# Substitutions in a nanobody designed against a DUF4253 domain-containing protein

The target was a DUF4253 domain-containing protein from Gammaproteobacteria.

Target sequence: MNEFDIIKEKKTNGANYDLSSEDIINKLIDWNSKYGVSISHVDHNRFEISFTTLPDNLEALAQDIYSFCPDIIEQGYGCLDEMIEMFEESEQLIPDSIKEQIEGVDLNDDGYGLKVLQNVMSKDKKLVLWWD

Starting nanobody, numbered sequentially along the chain: QVQLQESGGGLVQAGGSLRLSCAASGRTFGIDTMGWYRQAPGKERELVATIDKNGDMNYADSVRGRFTIARDNAKNTVYLQMNSLNPEDTAVYYCNAIASFRFWGVEFDYWGQGTQVTVSS

In silico complex, binder last:
Amino acid sequence: MNEFDIIKEKKTNGANYDLSSEDIINKLIDWNSKYGVSISHVDHNRFEISFTTLPDNLEALAQDIYSFCPDIIEQGYGCLDEMIEMFEESEQLIPDSIKEQIEGVDLNDDGYGLKVLQNVMSKDKKLVLWWD
Amino acid sequence: QVQLQESGGGLVQAGGSLRLSCAASGRTFGIDTMGWYRQAPGKERELVATIDKNGDMNYADSVRGRFTIARDNAKNTVYLQMNSLNPEDTAVYYCNAIASFRFWGVEFDYWGQGTQVTVSS
Repeated sequence: MNEFDIIKEKKTNGANYDLSSEDIINKLIDWNSKYGVSISHVDHNRFEISFTTLPDNLEALAQDIYSFCPDIIEQGYGCLDEMIEMFEESEQLIPDSIKEQIEGVDLNDDGYGLKVLQNVMSKDKKLVLWWD
Repeated sequence: QVQLQESGGGLVQAGGSLRLSCAASGRTFGIDTMGWYRQAPGKERELVATIDKNGDMNYADSVRGRFTIARDNAKNTVYLQMNSLNPEDTAVYYCNAIASFRFWGVEFDYWGQGTQVTVSS
């Protein structure tokens, strides 16, 4: 019995990236051995992950997360420059959560999304992973 | 800014067909759902059909079986094939696009200028 068996039950996968439920479980087992992880809010293509312990330097882990879950950057933290402009064009206020996530990050910098991901991890030790 | 340009409207006799097109241009990042609404004079704008990026479609009951929505994701273009038209289909047809960022819980809603469809008896 495996604490990640809910991934099998929900058939959670990243099929658009050729990532099976078994691939996800194997990754979670690996991360659990290194950092201690728990998951929640599990659905067919997403879950929330919490890390117990993180390394002081998050660069390698952030890259590992991006390789495992490309959408966290491609449809998430790497799109904040575009999304901020869309808020401004629609005359909507930028949510405080976004302002906090980009704190100290140059959005003109190539690869800024990985720096935002590191900010989020360092503050919360929690992420939402999804494949869509 | 997302810009939506409709085309393909016009005058057609009852029983005829028309094909509407709507191309999205500009800042098209994040567009998830595209679709068509229509508004007849003196009436509220109503849903005709929608299609999301995965191809999941929704049709108003009044057009089911007669209209077909289709989408070319590479061109950010949505099409509405309208068959068996009747005078009640006369309206301005508006293209709609929704940019959806579910991770953030945010949507941005865009509309075209509209294209007139007139069905004569």

Nothing was measured in the laboratory: the structures were predicted, and each effect was judged from the computed interface.

1. Binder Asp52, in CDR2, was changed to Thr. The aspartate had no persistent contact with the target. The substitution was predicted to be neutral, and the starting design remained the baseline. Thr52 made no lasting contact either, which probably explains the indifference, although binder Lys53 lost its salt bridge to target Asp132.

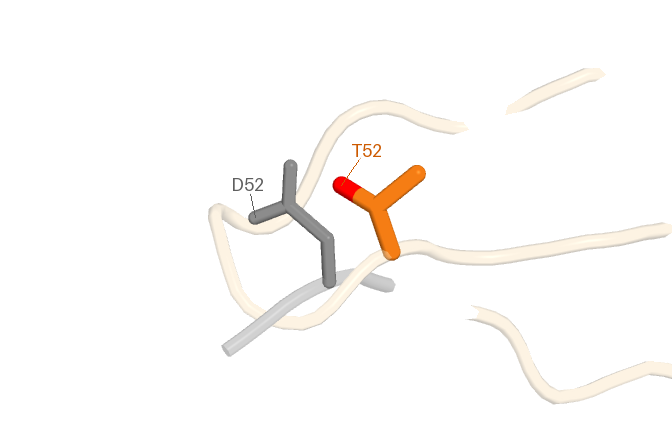
Asp52 to Thr, with no target residue near enough to draw; close-ups show old side chains in gray, new ones in orange and target residues in blue. The close-ups each come from a single predicted structure, whose polar contacts are dashed; a bond that most other predictions lack is treated as absent in the text.

2. Binder Phe29 (CDR1) became Arg and Phe103 (CDR3) became Trp. The former had rested on target Cys79, the latter on Tyr77, Val128 and Trp130. Predicted affinity rose, making this variant the baseline. Arg29 formed a salt bridge with target Glu82 and a hydrogen bond to the Glu74 backbone. Trp103 left target Tyr77 but added Asp71, Ile72, Gln75 and Gly76. Either charge pairing or the broader ring could have been responsible.

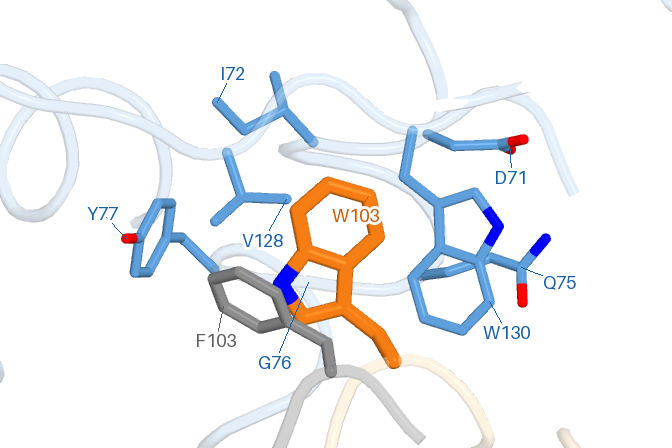
Phe103 to Trp, with target Asp71, Ile72, Gln75, Gly76, Tyr77, Val128 and Trp130.

3. Binder Gly30, a CDR1 residue without steady target contacts, was changed to Phe. The modelled interaction became much stronger, and the substitution was carried forward. The ring lay against target Cys79 and Glu82. It probably covered helical surface that glycine could not reach, including the cysteine that binder Phe29 had once touched.

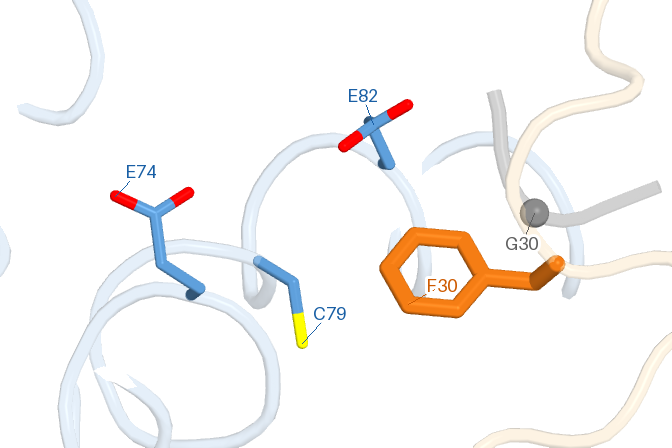
Gly30 to Phe, with target Glu74, Cys79 and Glu82.

4. This variant combined Arg27 to Phe and Phe30 to Ile in CDR1 with Phe108 to Ile and Tyr110 to Lys in CDR3. Arg27 had formed salt bridges with target Glu85 and Glu89, and Phe30 had covered Cys79 and Glu82. Binder Phe108 and Tyr110 had both touched target Met86, with Phe108 also reaching Phe87. The result was expected to be a much weaker binder and was set aside. Phe27 took over target Cys79 and Glu82, while Ile30 moved to Met86. Ile108 retained its partners, and Lys110 paired with target Glu89. Binder Arg29 also lost its salt bridge, so disrupted CDR1 charge pairing was one plausible cause.

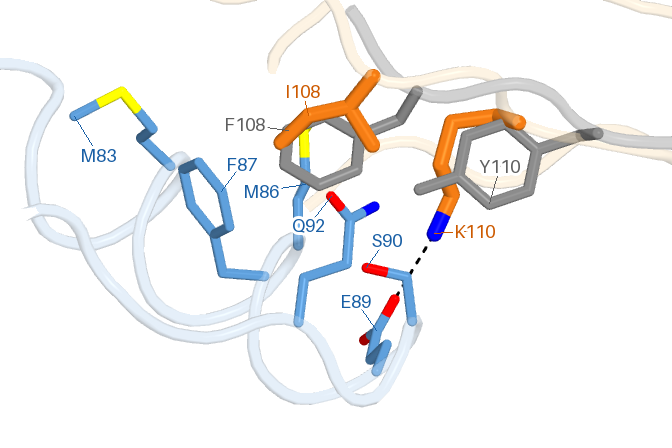
Phe108 to Ile and Tyr110 to Lys, with target Met83, Met86, Phe87, Glu89, Ser90 and Gln92.

5. Binder Phe30 to His was combined with Phe101 to Met, Arg102 to Lys and Phe108 to Tyr in CDR3. Between them, the phenylalanines had covered target Cys79, Glu82, Met83, Met86 and Phe87, while Arg102 had paired with Asp132. Predicted affinity fell sharply, leaving the baseline unchanged. His30 hydrogen-bonded to target Glu82 but left Cys79, and Lys102 only grazed Trp130 and Asp132. Met101 kept its contacts, whereas Tyr108 shifted from target Phe87 toward Glu89 and Ser90. Losing both nonpolar packing and charge pairing may have been costly.

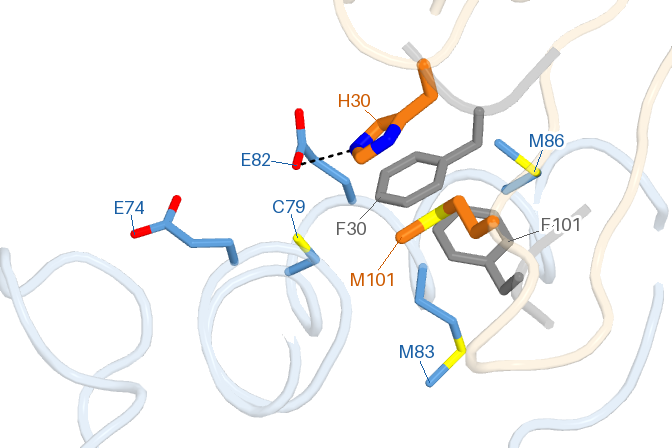
Phe101 to Met and Phe30 to His, with target Glu74, Cys79, Glu82, Met83 and Met86.

6. CDR3 received Trp103 to Phe, Trp104 to Phe, Val106 to Ile and Asp109 to Glu. Trp103 had lain between target Ile72 and Trp130, among other neighbours. Trp104 had contacted target Gly76, Tyr77, Leu80, Met83, Ile98 and Gln101, with a hydrogen bond to the Gly76 backbone. Val106 had touched target Met83 and Phe87, and Asp109 had no steady partner. The combination was predicted to be beneficial and became the baseline. Phe103 regained target Tyr77, Phe104 kept the nonpolar contacts without the hydrogen bond, Ile106 retained its partners, and Glu109 stayed free. A better hydrophobic fit was possible, but the contacts did not single out a cause. Evidently neither tryptophan was essential in the model.

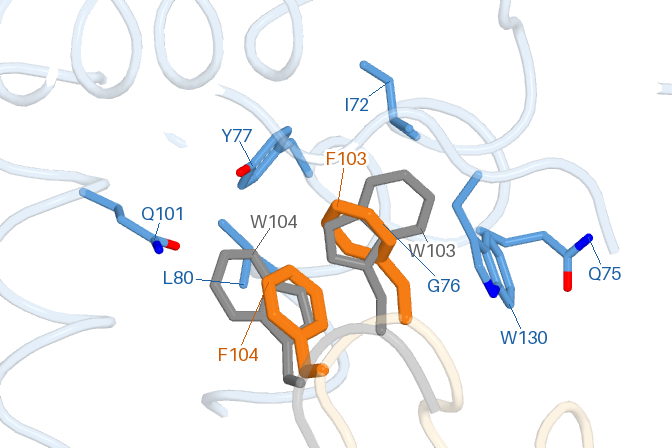
Trp104 to Phe and Trp103 to Phe, with target Ile72, Gln75, Gly76, Tyr77, Leu80, Gln101 and Trp130.

7. Binder Phe104, which sat among target Gly76, Tyr77, Leu80, Met83 and Ile98, was changed to Asp. This was predicted to be strongly deleterious and was not kept. Asp104 only brushed target Ile98 and Gln101, and binder Phe101 and Phe103 also lost contacts. A short carboxylate is costly to bury and could hardly fill this hydrophobic site, suggesting that the ring had anchored the loop.

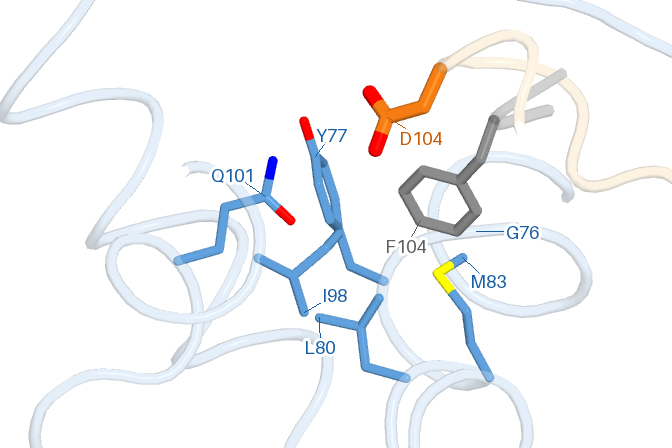
Phe104 to Asp, with target Gly76, Tyr77, Leu80, Met83, Ile98 and Gln101.

8. Binder Phe104 to Lys was paired with Phe108 to His. The first ring had occupied the site around target Leu80, and the second had covered Met83, Met86 and Phe87. The modelled interaction weakened greatly, so the baseline stood. The model could not place the binder reliably, leaving the new contacts unknown. Charged and polar groups presumably suited these nonpolar surfaces poorly.

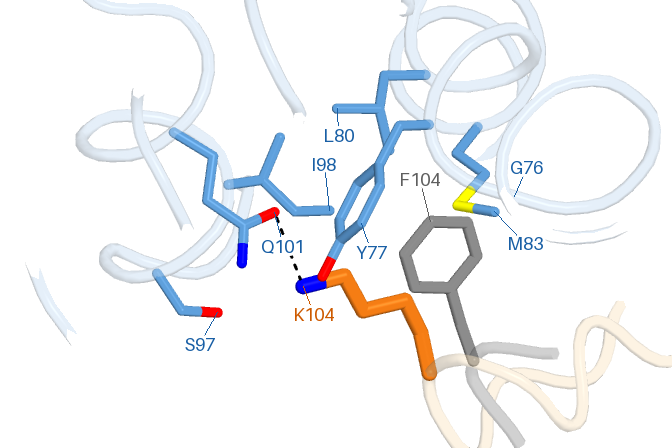
Phe104 to Lys, with target Gly76, Tyr77, Leu80, Met83, Ser97, Ile98 and Gln101.

9. The CDR3 substitutions here were Phe101 to His, Phe104 to Met, Ile106 to Leu and Tyr110 to Asn. The original residues had covered a nonpolar stretch of the target including Cys79, Leu80, Met83, Met86 and Phe87. A much weaker binder was predicted, and the variant was dropped. No dependable binding geometry emerged. Replacing several hydrophobic rings together may have removed too much packing.

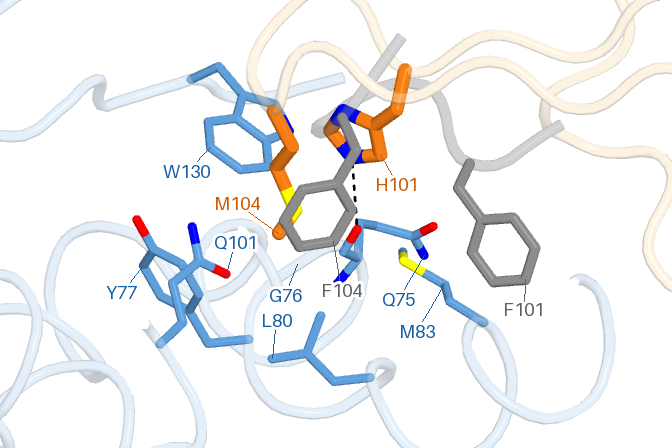
Phe104 to Met and Phe101 to His, with target Gln75, Gly76, Tyr77, Leu80, Met83, Gln101 and Trp130.

10. Binder Asn54, in CDR2 and without a stable target contact, became Asp. Predicted affinity was essentially unchanged, and the baseline kept Asn. Asp54 found no partner either, so the added charge was probably too distant from this acidic target to matter.

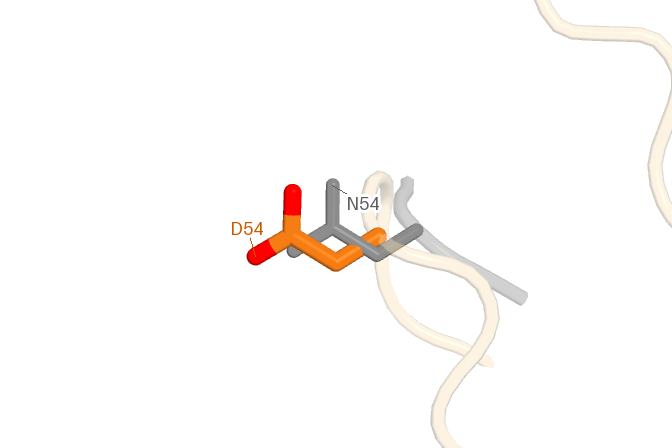
Asn54 to Asp, with no target residue within drawing distance.

11. Binder Phe101 became Arg and Phe104 became Met. Phe101 had contacted target Cys79, Met83 and Met86, and Phe104 the neighbouring site around Leu80. The pair was predicted to be highly deleterious and was discarded. The binder's placement was again uncertain. Arginine may have been too polar for its patch, and flexible methionine a poor replacement for a flat ring, but neither was tested alone.

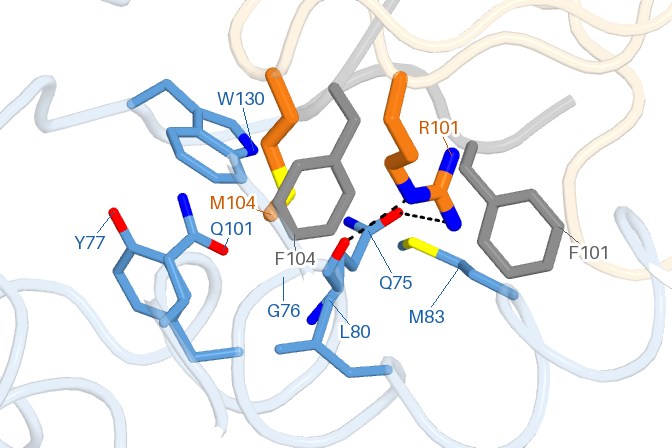
Phe104 to Met and Phe101 to Arg, with target Gln75, Gly76, Tyr77, Leu80, Met83, Gln101 and Trp130.

12. Binder Arg102 to Leu accompanied Ile106 to Tyr. The arginine had leaned on target Trp130 and paired with Asp132, while the isoleucine had touched Met83 and Phe87. Predicted affinity fell, and the baseline was retained. Leu102 still met target Trp130 but could not form a salt bridge. Tyr106 kept its partners and added target Pro95. The lost charge pair was a likely contributor, though the bulkier tyrosine could also have disturbed the fit.

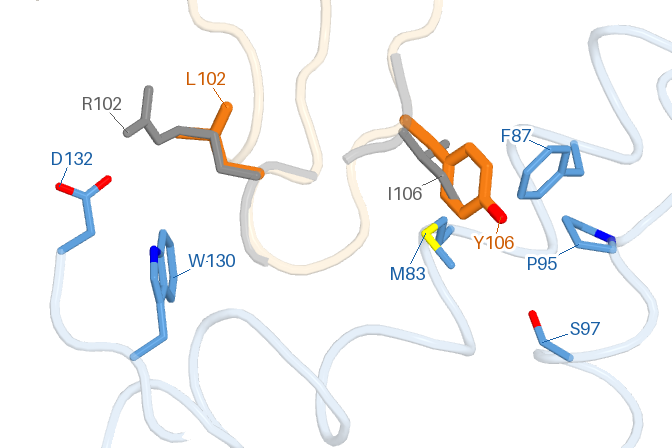
Ile106 to Tyr and Arg102 to Leu, with target Met83, Phe87, Pro95, Ser97, Trp130 and Asp132.

13. Binder Arg27 to Ser, Phe30 to Gly, Phe101 to His and Arg102 to Lys were made together. The arginines had paired with target Glu85, Glu89 and Asp132, and the rings had shared Cys79. This variant was expected to bind far more weakly and was not adopted. Its contacts could not be assigned with confidence. Reversing the Phe30 substitution probably contributed, given the large predicted gain in variant 3.

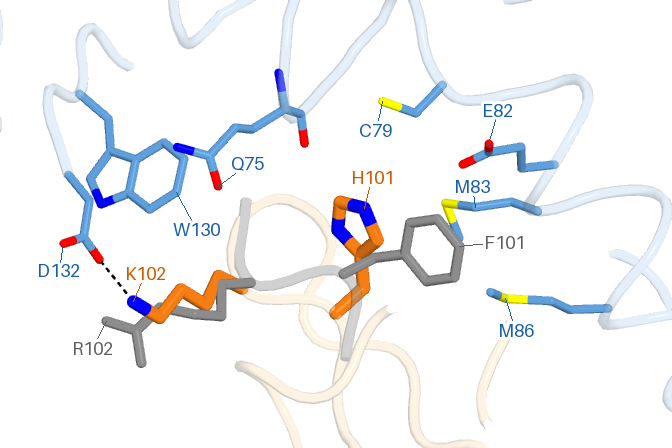
Phe101 to His and Arg102 to Lys, with target Gln75, Cys79, Glu82, Met83, Met86, Trp130 and Asp132.

14. Binder Phe30 and Ile106 both became Asn. The former had covered target Cys79 and Glu82, the latter Met83 and Phe87. The modelled interaction was much weaker, and the baseline stayed. Asn30 hydrogen-bonded to target Glu82 but gave up Cys79, and Asn106 lost Phe87. As with His30, an exposed hydrogen bond seemed a poor exchange for nonpolar packing, although neither substitution was isolated.

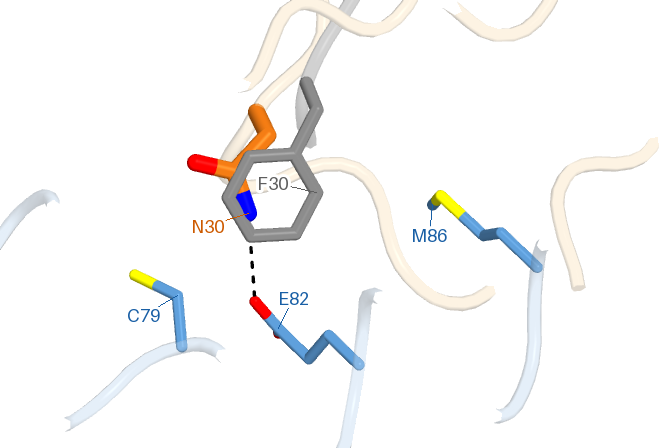
Phe30 to Asn, with target Cys79, Glu82 and Met86.

15. Binder Phe101 to Gln was combined with Arg102 to Phe. Phe101 had touched target Cys79, Met83 and Met86, and Arg102 had engaged Trp130 and Asp132. Predicted affinity dropped steeply, so neither was kept. Gln101 hydrogen-bonded to the target Gln75 backbone but retained only Met83 of its former partners. Phe102 lay against target Arg46, Val128 and Trp130, while binder Lys53 took over Asp132. With that charge still paired, lost packing at binder position 101 was a plausible explanation.

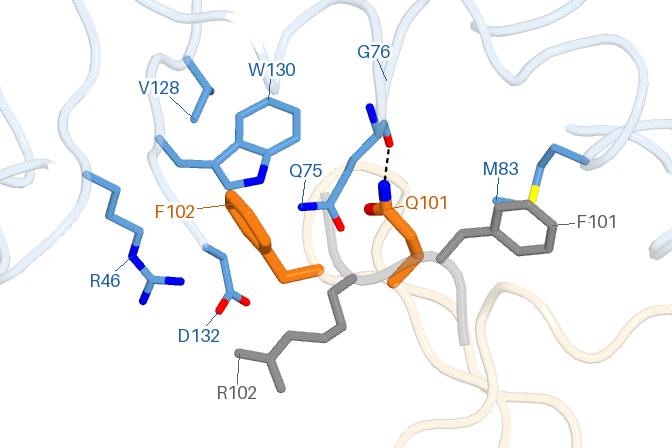
Phe101 to Gln and Arg102 to Phe, with target Arg46, Gln75, Gly76, Met83, Val128, Trp130 and Asp132.

16. Binder Arg29, which formed a salt bridge with target Glu82, was changed to Lys. The modelled interaction held about level, and the baseline kept Arg. Lys29 made the same salt bridge, suggesting that either positive side chain could serve here.

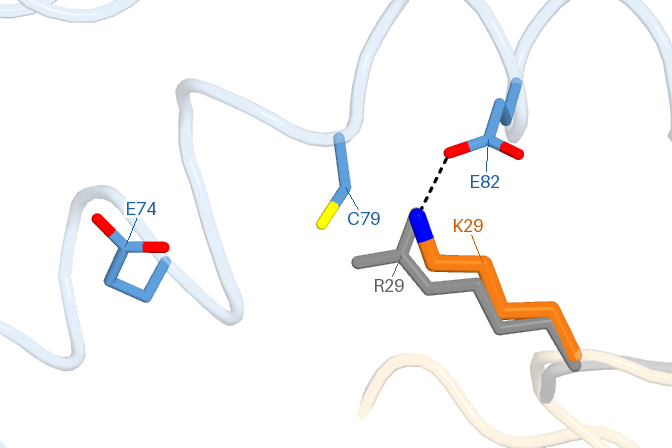
Arg29 to Lys, with target Glu74, Cys79 and Glu82.

The best design was variant 6, which had a confidently modelled interface and a much higher predicted affinity than the starting nanobody. It differed from the start by Phe29 to Arg, Gly30 to Phe, Trp104 to Phe, Val106 to Ile and Asp109 to Glu.

Final sequence: QVQLQESGGGLVQAGGSLRLSCAASGRTRFIDTMGWYRQAPGKERELVATIDKNGDMNYADSVRGRFTIARDNAKNTVYLQMNSLNPEDTAVYYCNAIASFRFFGIEFEYWGQGTQVTVSS

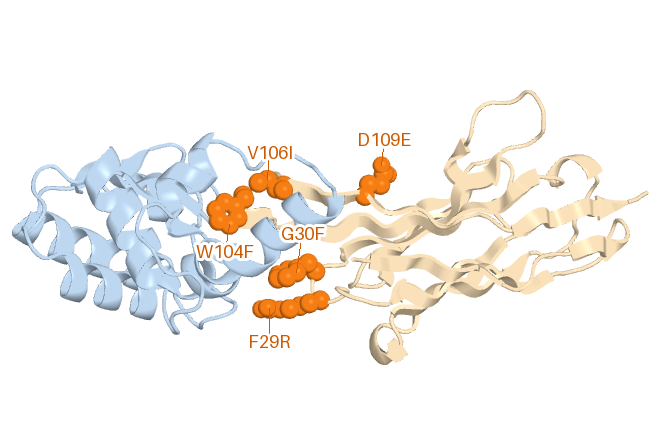
The final complex, with the target in pale blue, the binder in pale orange and side chains that differ from the start as orange spheres.

Overall, the predictions favored a hydrophobic, largely aromatic binder surface with positive charges at its edges. Single substitutions gave the clearest evidence for Phe30, over target Cys79 and Glu82, and for a large nonpolar residue at binder position 104, preferably aromatic, beside target Tyr77, Leu80, Met83 and Ile98. Binder Phe101, Ile106, Phe108 and Tyr110 covered the target's Met83, Met86 and Phe87 patch, and an aromatic residue at binder position 103 reached target Val128 and Trp130. At the rim, the models favored binder Arg27 facing target Glu85 and Glu89, Arg or Lys at binder position 29 facing Glu82, and binder Arg102 facing Asp132. Most of these other preferences were inferred from combined substitutions and were less certain. The predictions argued against putting small, polar or charged side chains in the hydrophobic core, even where they gained a hydrogen bond, and against removing the rim arginines, while the CDR2 substitutions made little difference.